Substitutions in a nanobody designed against UPF0102 protein ENI15_06755

The target is UPF0102 protein ENI15_06755, from an unclassified member of the Spirochaetota.

Target sequence: MNKSENKTGSKYSTGIYGEDKIVSYLKKRGWTILERNFRYQKKEVDIIASREDIIIFVEVKARNSNQFGRGFEAVDNHKKRHILSVARYYVEKYKLQNINIRFDVASIDCDVIRYIENAFQV

Starting nanobody, numbered sequentially along the chain: QVQLQESGGGLVQPGGSLRLSCAASGSTSNIITMGWYRQVPGKERELVATIQNDGDIFFADSARGRFTISRGNAKNTVYLQMNNLKPEDTAVYYCWSHSYYGNARTTWGQGTQVTVSS

Backbone model:
Amino acid sequence: MNKSENKTGSKYSTGIYGEDKIVSYLKKRGWTILERNFRYQKKEVDIIASREDIIIFVEVKARNSNQFGRGFEAVDNHKKRHILSVARYYVEKYKLQNINIRFDVASIDCDVIRYIENAFQV
Amino acid sequence: QVQLQESGGGLVQPGGSLRLSCAASGSTSNIITMGWYRQVPGKERELVATIQNDGDIFFADSARGRFTISRGNAKNTVYLQMNNLKPEDTAVYYCWSHSYYGNARTTWGQGTQVTVSS
Repeated sequence: MNKSENKTGSKYSTGIYGEDKIVSYLKKRGWTILERNFRYQKKEVDIIASREDIIIFVEVKARNSNQFGRGFEAVDNHKKRHILSVARYYVEKYKLQNINIRFDVASIDCDVIRYIENAFQV
Repeated sequence: QVQLQESGGGLVQPGGSLRLSCAASGSTSNIITMGWYRQVPGKERELVATIQNDGDIFFADSARGRFTISRGNAKNTVYLQMNNLKPEDTAVYYCWSHSYYGNARTTWGQGTQVTVSS
């Protein structure tokens, strides 16, 4: 009688599975997860987290995207601009002061997390 | 700003239990996460458990299954219930908080000693 045995979001969402692993990775290292899939004007950042005086904006690369390079590709300029736009908005919205901003990239390939701190700078 | 006051540490025999308390005061409405770290002399501080203001709880592998973390009724007090304590749990336990607005800030308590003697 369960009107919803449908778990399609959790069962078939490969991107969400990878994101969950990155979230656990960050939590183990003392990060507070502030936002997941945060959107501003149709621009999205996968994870926003903070620790001490640092706030990070993390892009999670999809595993198994038919790409070479294991998901370590540099973030292209268009995506950098989106992430920067979201970051600026976030900092102003919450009036963050005396904070170091960092942009990171993470991916999961065969259950191995590859995490790049400071993947690009402003 | 936020001030943290820990209590509940002490000496306990292996297999015993202790309950640590941490009371936050000051600018507590900005706190997003509270939790516990511990430190053995000569080693780096190690995360034990966290609880976020939305109720999300995280445990380090060393604590999972033996420890629980909870908030008091006023939400500004956090408890760490430690069961089945082992000599390896001997450390200074620090309450910790992370706040969001204005300055992103981490605040540490003074620490409370937990000693599990065999």

All structures and effects here are computed rather than measured, with each effect drawn from a comparison of predicted interfaces.

The first design makes the substitution Y101R in the binder's CDR3, where the tyrosine only grazes target Y94. The modeled complex suggests that binding is about the same as in the parent, the best design so far. Arginine rests more fully against Y94, but the contact brings no clear benefit, and the parent stays.

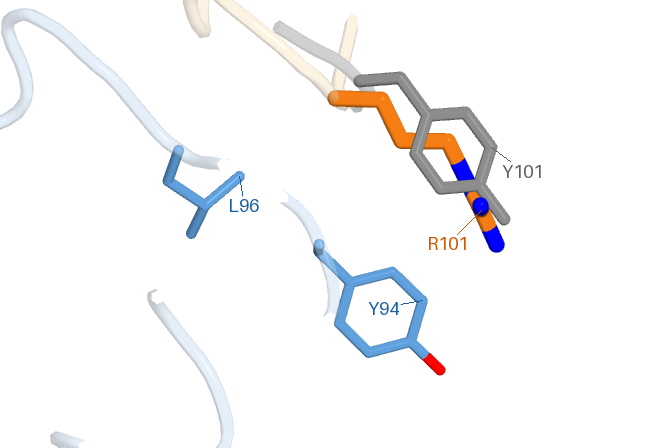
Y101R beside target Y94 and L96, with the old side chain in gray, the new one in orange and target residues in blue. In every panel, a dashed line is a polar contact in that particular model; a bond that most other predictions lack is treated as absent in the text.

Next comes F58N/N103G. In CDR2, F58 lies against target K27 and K28, while N103 in CDR3 hydrogen-bonds to target N98. The pair appears, in prediction, to impair binding severely and is dropped. The model cannot place this binder reliably. Losing the aromatic ring against the lysines' hydrocarbon stems or losing the hydrogen bond could each be responsible.

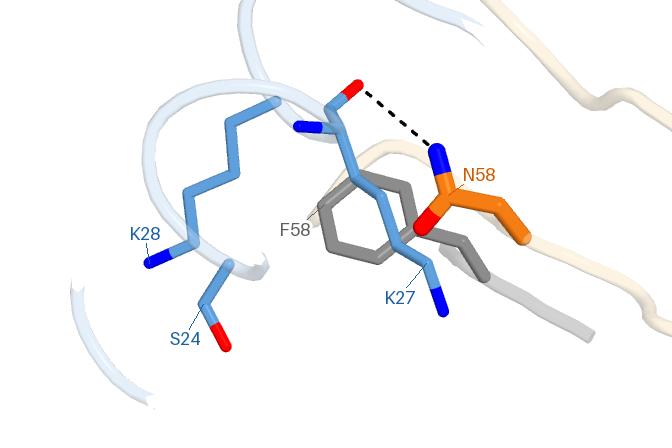
F58N with target S24, K27 and K28.

G102H adds a side chain to a CDR3 glycine whose backbone hydrogen-bonds to the backbone of target Q97. It is expected to leave affinity essentially intact, so the parent stays. Histidine keeps the same bond, which needs no particular side chain.

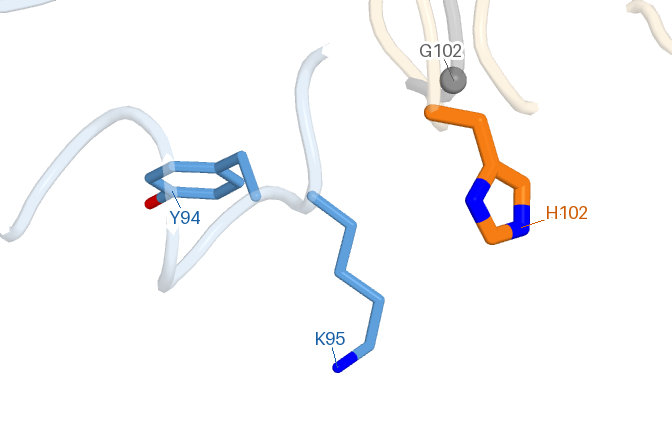
G102H with target Y94 and K95.

G102D puts an acid at the same position, where glycine pairs with the target's Q97 backbone. If it goes ahead, the parent is predicted to be roughly matched as a binder, so glycine remains. Aspartate only brushes target K95 and Q97. The backbone bond disappears without evident cost, suggesting that it is dispensable here.

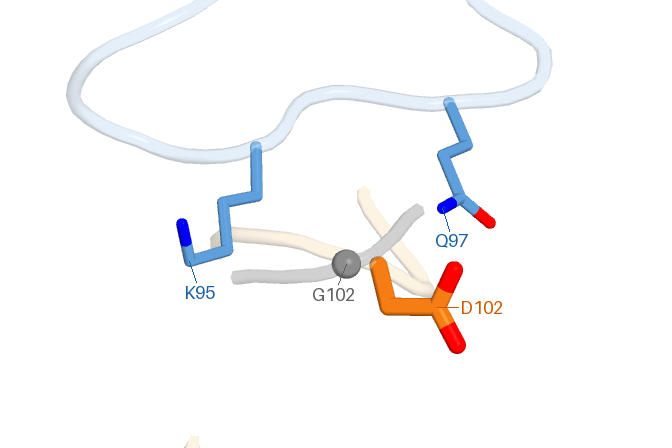
G102D with target K95 and Q97.

T106D replaces a CDR3 threonine in faint contact with target E52. The modeled complex suggests much tighter binding, and this design becomes the parent. Aspartate settles against E52 despite their shared negative charge. Elsewhere, binder Y101 gains a hydrogen bond to the target's Y94 backbone and contact with L96, and binder R105 meets target I99, while N103 loses its bond to target N98. Charge pairing with E52 cannot explain the gain, which may come from a better seating of the whole loop.

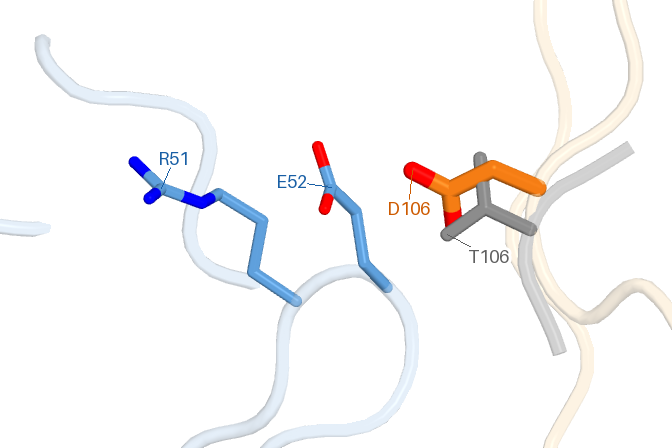
T106D with target R51 and E52.

Y100F removes the hydroxyl from a CDR3 tyrosine that contacts target L34, Y94 and L96 and hydrogen-bonds to Y90. It appears to improve predicted binding and is carried forward. Phenylalanine keeps those neighbors and also lies against target S50, I55 and Y90. Binder G102 and R105 gain backbone-to-backbone bonds with target Q97 and E52, respectively, while Y101 loses its recent contacts and R105 loses a bond to the Q97 backbone. This largely hydrophobic pocket probably accommodates the ring better without a polar tip.

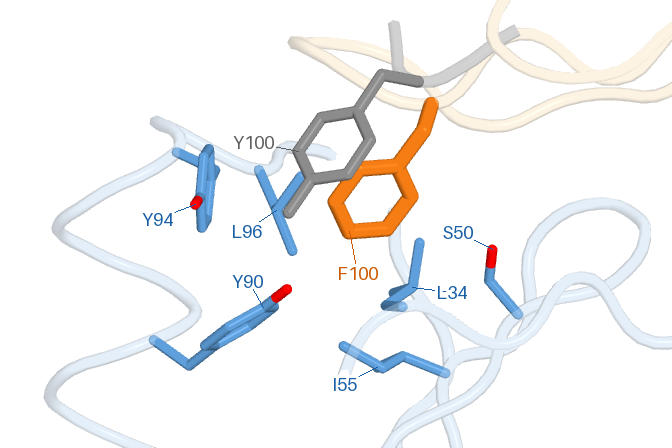
Y100F among target L34, S50, I55, Y90, Y94 and L96.

G102R introduces a long, basic side chain at the glycine, again backbone-bonded to target Q97. Affinity is expected to stay about level, and the parent is retained. Arginine keeps that bond and adds a backbone bond to target Y94, a reminder that an extra hydrogen bond need not improve a design.

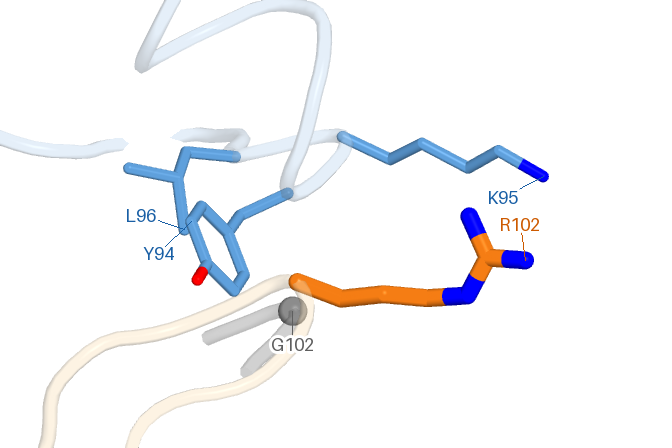
G102R with target Y94, K95 and L96.

D106Q exchanges the aspartate for a longer, neutral amide. In the current parent, D106 sits against target E52 and hydrogen-bonds to its backbone. If the substitution goes ahead, the parent is predicted to be by far the better binder, so D106 stays. No dependable complex emerges. The short carboxylate's fit to the backbone may matter more than any repulsion from the E52 side chain.

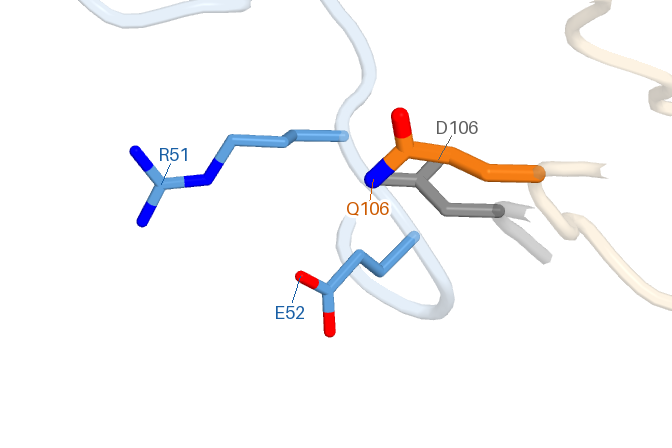
D106Q with target R51 and E52.

H98Q/R105Y alters two CDR3 residues. H98 contacts target T32, S50, R51 and E52 and hydrogen-bonds to S50, while R105 pairs backbone to backbone with E52. Modeling suggests that the pair loosens binding greatly, and it is discarded. The binder's placement becomes uncertain. Losing the well-surrounded histidine ring is a plausible cause, but its effect cannot be separated from that of R105Y.

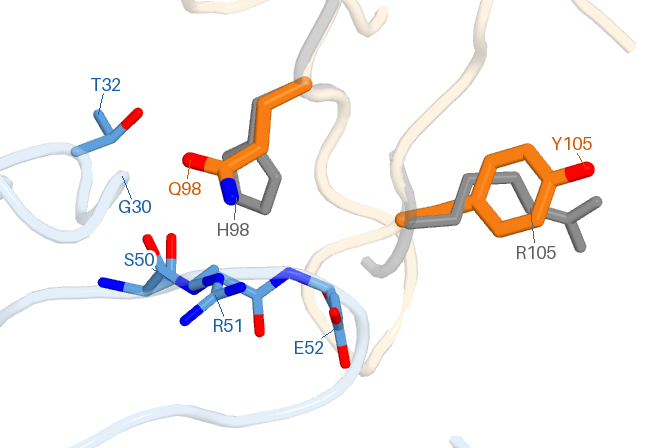
H98Q/R105Y laid onto the parent's pose, with target G30, T32, S50, R51 and E52.

F100L puts a smaller, aliphatic side chain in the pocket where phenylalanine touches target L34, S50, I55, Y90, Y94 and L96. It appears to have little effect on predicted binding, and F100 remains. Leucine reaches only L34 and L96, while binder Y101 regains contact with L96. Hydrophobic contact with those two leucines may supply most of what this position contributes.

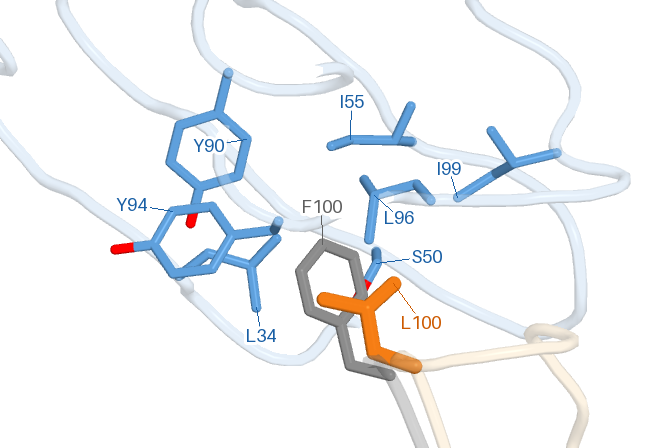
F100L among target L34, S50, I55, Y90, Y94, L96 and I99.

F100W replaces the phenylalanine in that pocket with a larger double ring. It is expected to lower affinity sharply and is not kept. Tryptophan touches target L34, Y90, Y94 and L96 but misses S50 and I55. Since leucine also misses those two without penalty, excess bulk is the likelier explanation.

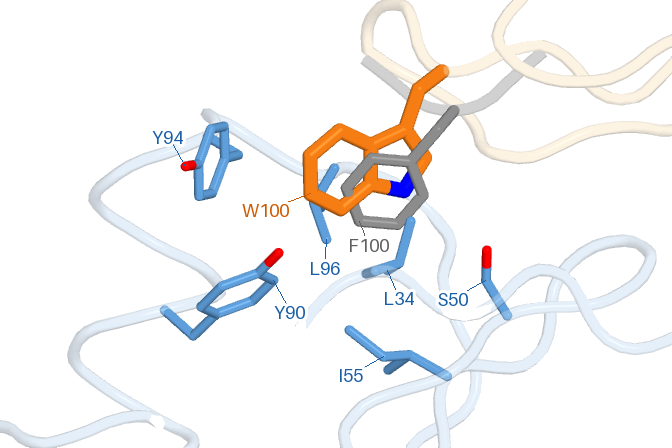
F100W among target L34, S50, I55, Y90, Y94 and L96.

D106K reverses the charge of the aspartate bonded to the backbone of target E52. If it goes ahead, the parent is predicted to remain much the stronger binder, so it is set aside. The model finds no trustworthy binding arrangement, although lysine could in principle pair with glutamate. Together with D106Q, this suggests that a short side chain matters more here than a complementary charge.

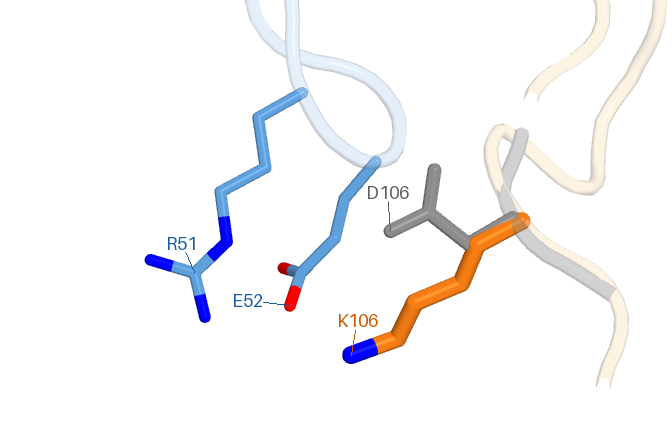
D106K laid onto the parent's pose, with target R51 and E52.

D56Y/F58E changes two CDR2 residues: D56 forms a salt bridge with target K27, and F58 rests on K27 and K28. The modeled complex suggests far weaker binding, and the parent stands. The binder's position is again unresolved. Moving the acid and the aromatic ring to each other's places presumably spoils their fit to the lysines, though neither substitution can be blamed alone.

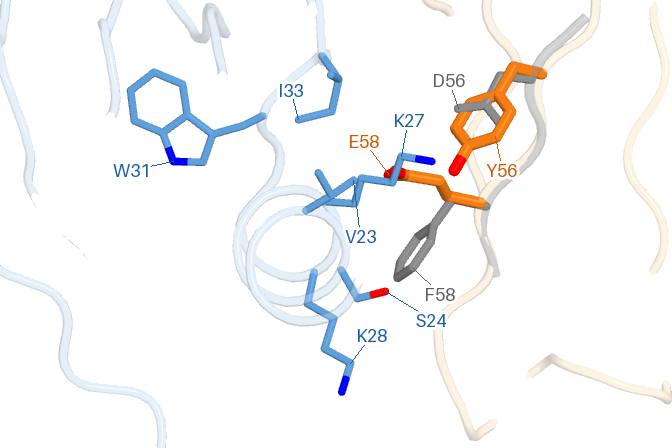
D56Y/F58E laid onto the parent's pose, with target residues including S24, K27 and K28.

T33S/Y101G trims two side chains. Binder T33, in CDR1, touches and hydrogen-bonds to target T32, and Y101 leans on target Y94. The pair appears to improve computed binding and becomes the parent. Serine keeps contact with T32 without the hydrogen bond, while glycine merely skims Y94 and L96. These reduced contacts do not explain the gain. Glycine might let CDR3 bend more comfortably, but either substitution could be responsible.

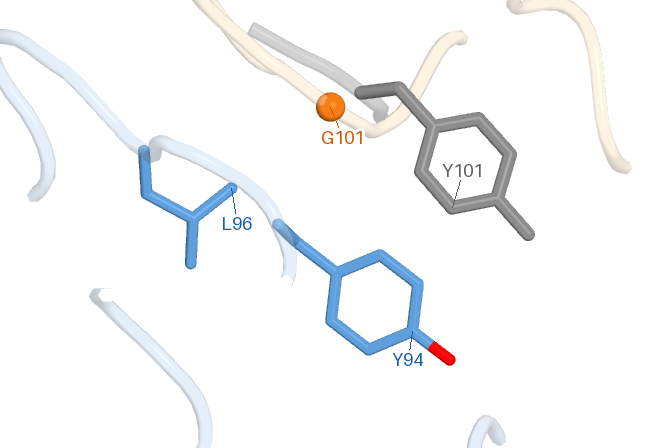
Y101G with target Y94 and L96.

I32V/A104E shortens a CDR1 isoleucine that rests on target T32 and replaces a CDR3 alanine lying loosely near target E52, D53 and I99. It is expected to lower affinity and is not adopted. Valine only grazes T32 and L34, and glutamate makes no lasting contact. Binder N103 and R105 also lose their hydrogen bonds to target N98 and E52. Thinner packing or an acid near two target acids could account for the decline.

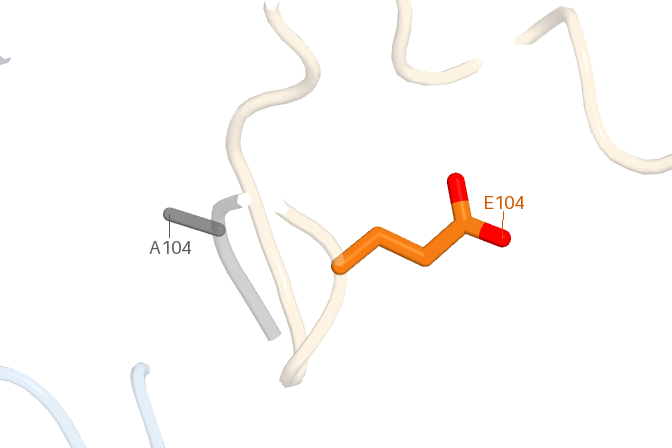
A104E with the parent laid onto the new pose and no target residue close enough to draw.

Q52V/G102Y comes next. Binder Q52, in CDR2, contacts target T32 and hydrogen-bonds to the backbone of target I33, while G102 now has backbone bonds to target Y94 and Q97. If the pair goes ahead, the parent is predicted to bind far better, so both residues stay. The binder shifts, leaving valine just brushing target L34 and tyrosine just brushing Q97 and N98. Binder H98 loses target T32, and F100 loses Y90 and Y94. Valine cannot make glutamine's side-chain hydrogen bonds, and tyrosine may crowd the loop, so both are suspects.

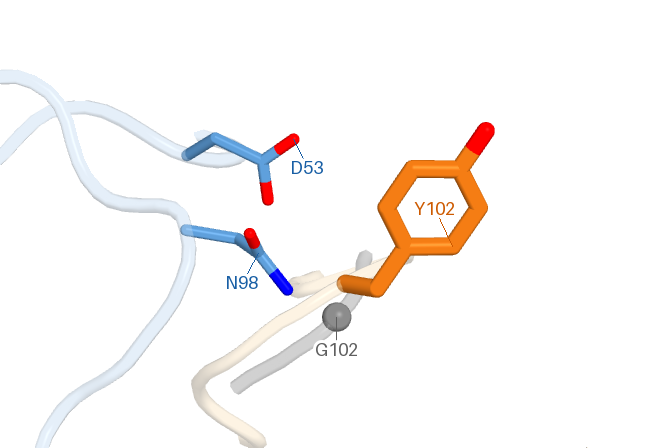
G102Y with the parent laid onto the new pose, showing target D53 and N98.

G102W alone replaces the glycine bonded to the backbones of target Y94 and Q97. The modeled complex suggests looser binding, and the parent holds. Tryptophan makes only glancing contacts from Y94 through Q97, both backbone bonds vanish, and binder N103 loses its bond to target N98. Histidine, aspartate and arginine are tolerated in earlier parents, so tryptophan may simply be too bulky, or the loop may be less forgiving now.

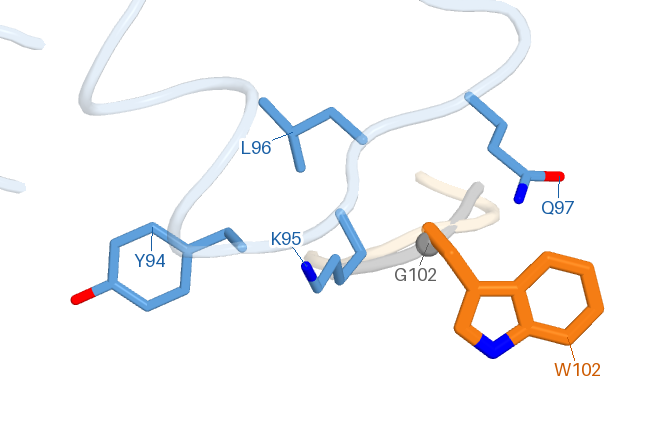
G102W with target Y94, K95, L96 and Q97.

Q52Y replaces the binder glutamine that touches target T32 and bonds to the I33 backbone. It appears to impair predicted binding heavily and is rejected. Tyrosine lies against target K27 and T32 but lacks the backbone bond. Binder S33 trades its packing against T32 for a hydrogen bond, and H98 loses contact with target E52. The ring seems a poor stand-in for an amide that can bond to the target's strand.

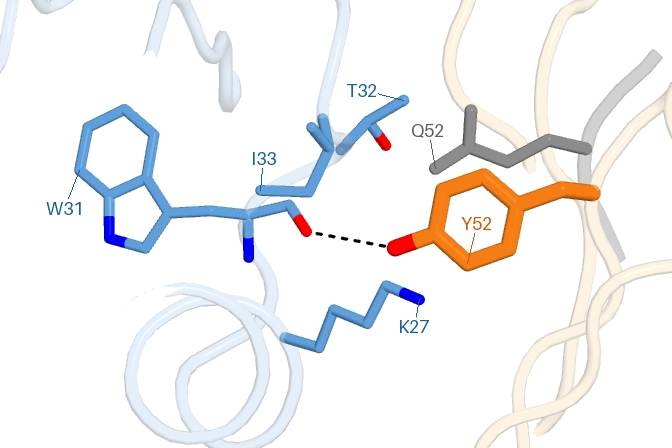
Q52Y with target K27, W31, T32 and I33.

The best design overall carries T33S/Y100F/Y101G/T106D. It is predicted to bind far better than the starting nanobody, with a confidently modeled interface.

Final sequence: QVQLQESGGGLVQPGGSLRLSCAASGSTSNIISMGWYRQVPGKERELVATIQNDGDIFFADSARGRFTISRGNAKNTVYLQMNNLKPEDTAVYYCWSHSFGGNARDTWGQGTQVTVSS

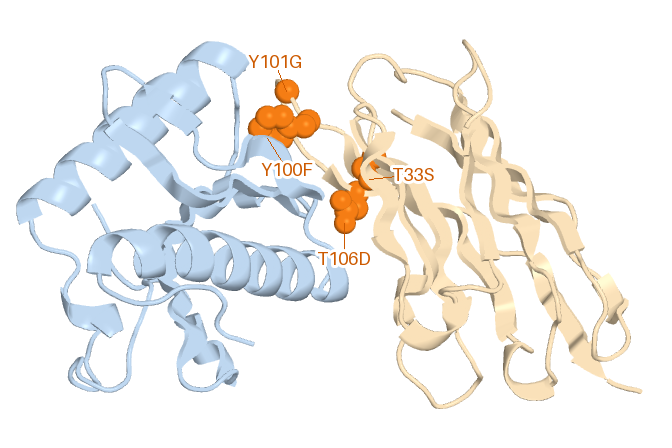
The final complex, with the target in pale blue, the binder in pale orange and the side chains that differ from the start as orange spheres.

Against this target, the predictions favor a medium-sized hydrophobic residue at binder position 100, in the pocket around target L34 and L96. Phenylalanine and leucine do about equally well, tyrosine less well and tryptophan poorly. At 106 they favor a short aspartate that can bond to the backbone of target E52, despite the like charge, and strongly disfavor glutamine and lysine. At binder position 52 they favor glutamine, bonded to the backbone of target I33, over tyrosine.

The rest of the modeled interface has binder D56, F58 and framework L47 meeting the target's K27 and K28, binder I32 and S33 on target T32, H98 bonded to target S50, and N103 and R105 bonded to target N98 and E52. The evidence for keeping D56, F58, H98, I32, N103 and R105, and for choosing S33 with G101, comes only from paired substitutions, and L47 is untested. Position 101 seems to need no large side chain, and 102 accepts several, though tryptophan is best avoided. Overall, the predictions favor side chains sized to their sites that preserve bonds to the target's backbone, rather than added bulk or charge matching alone.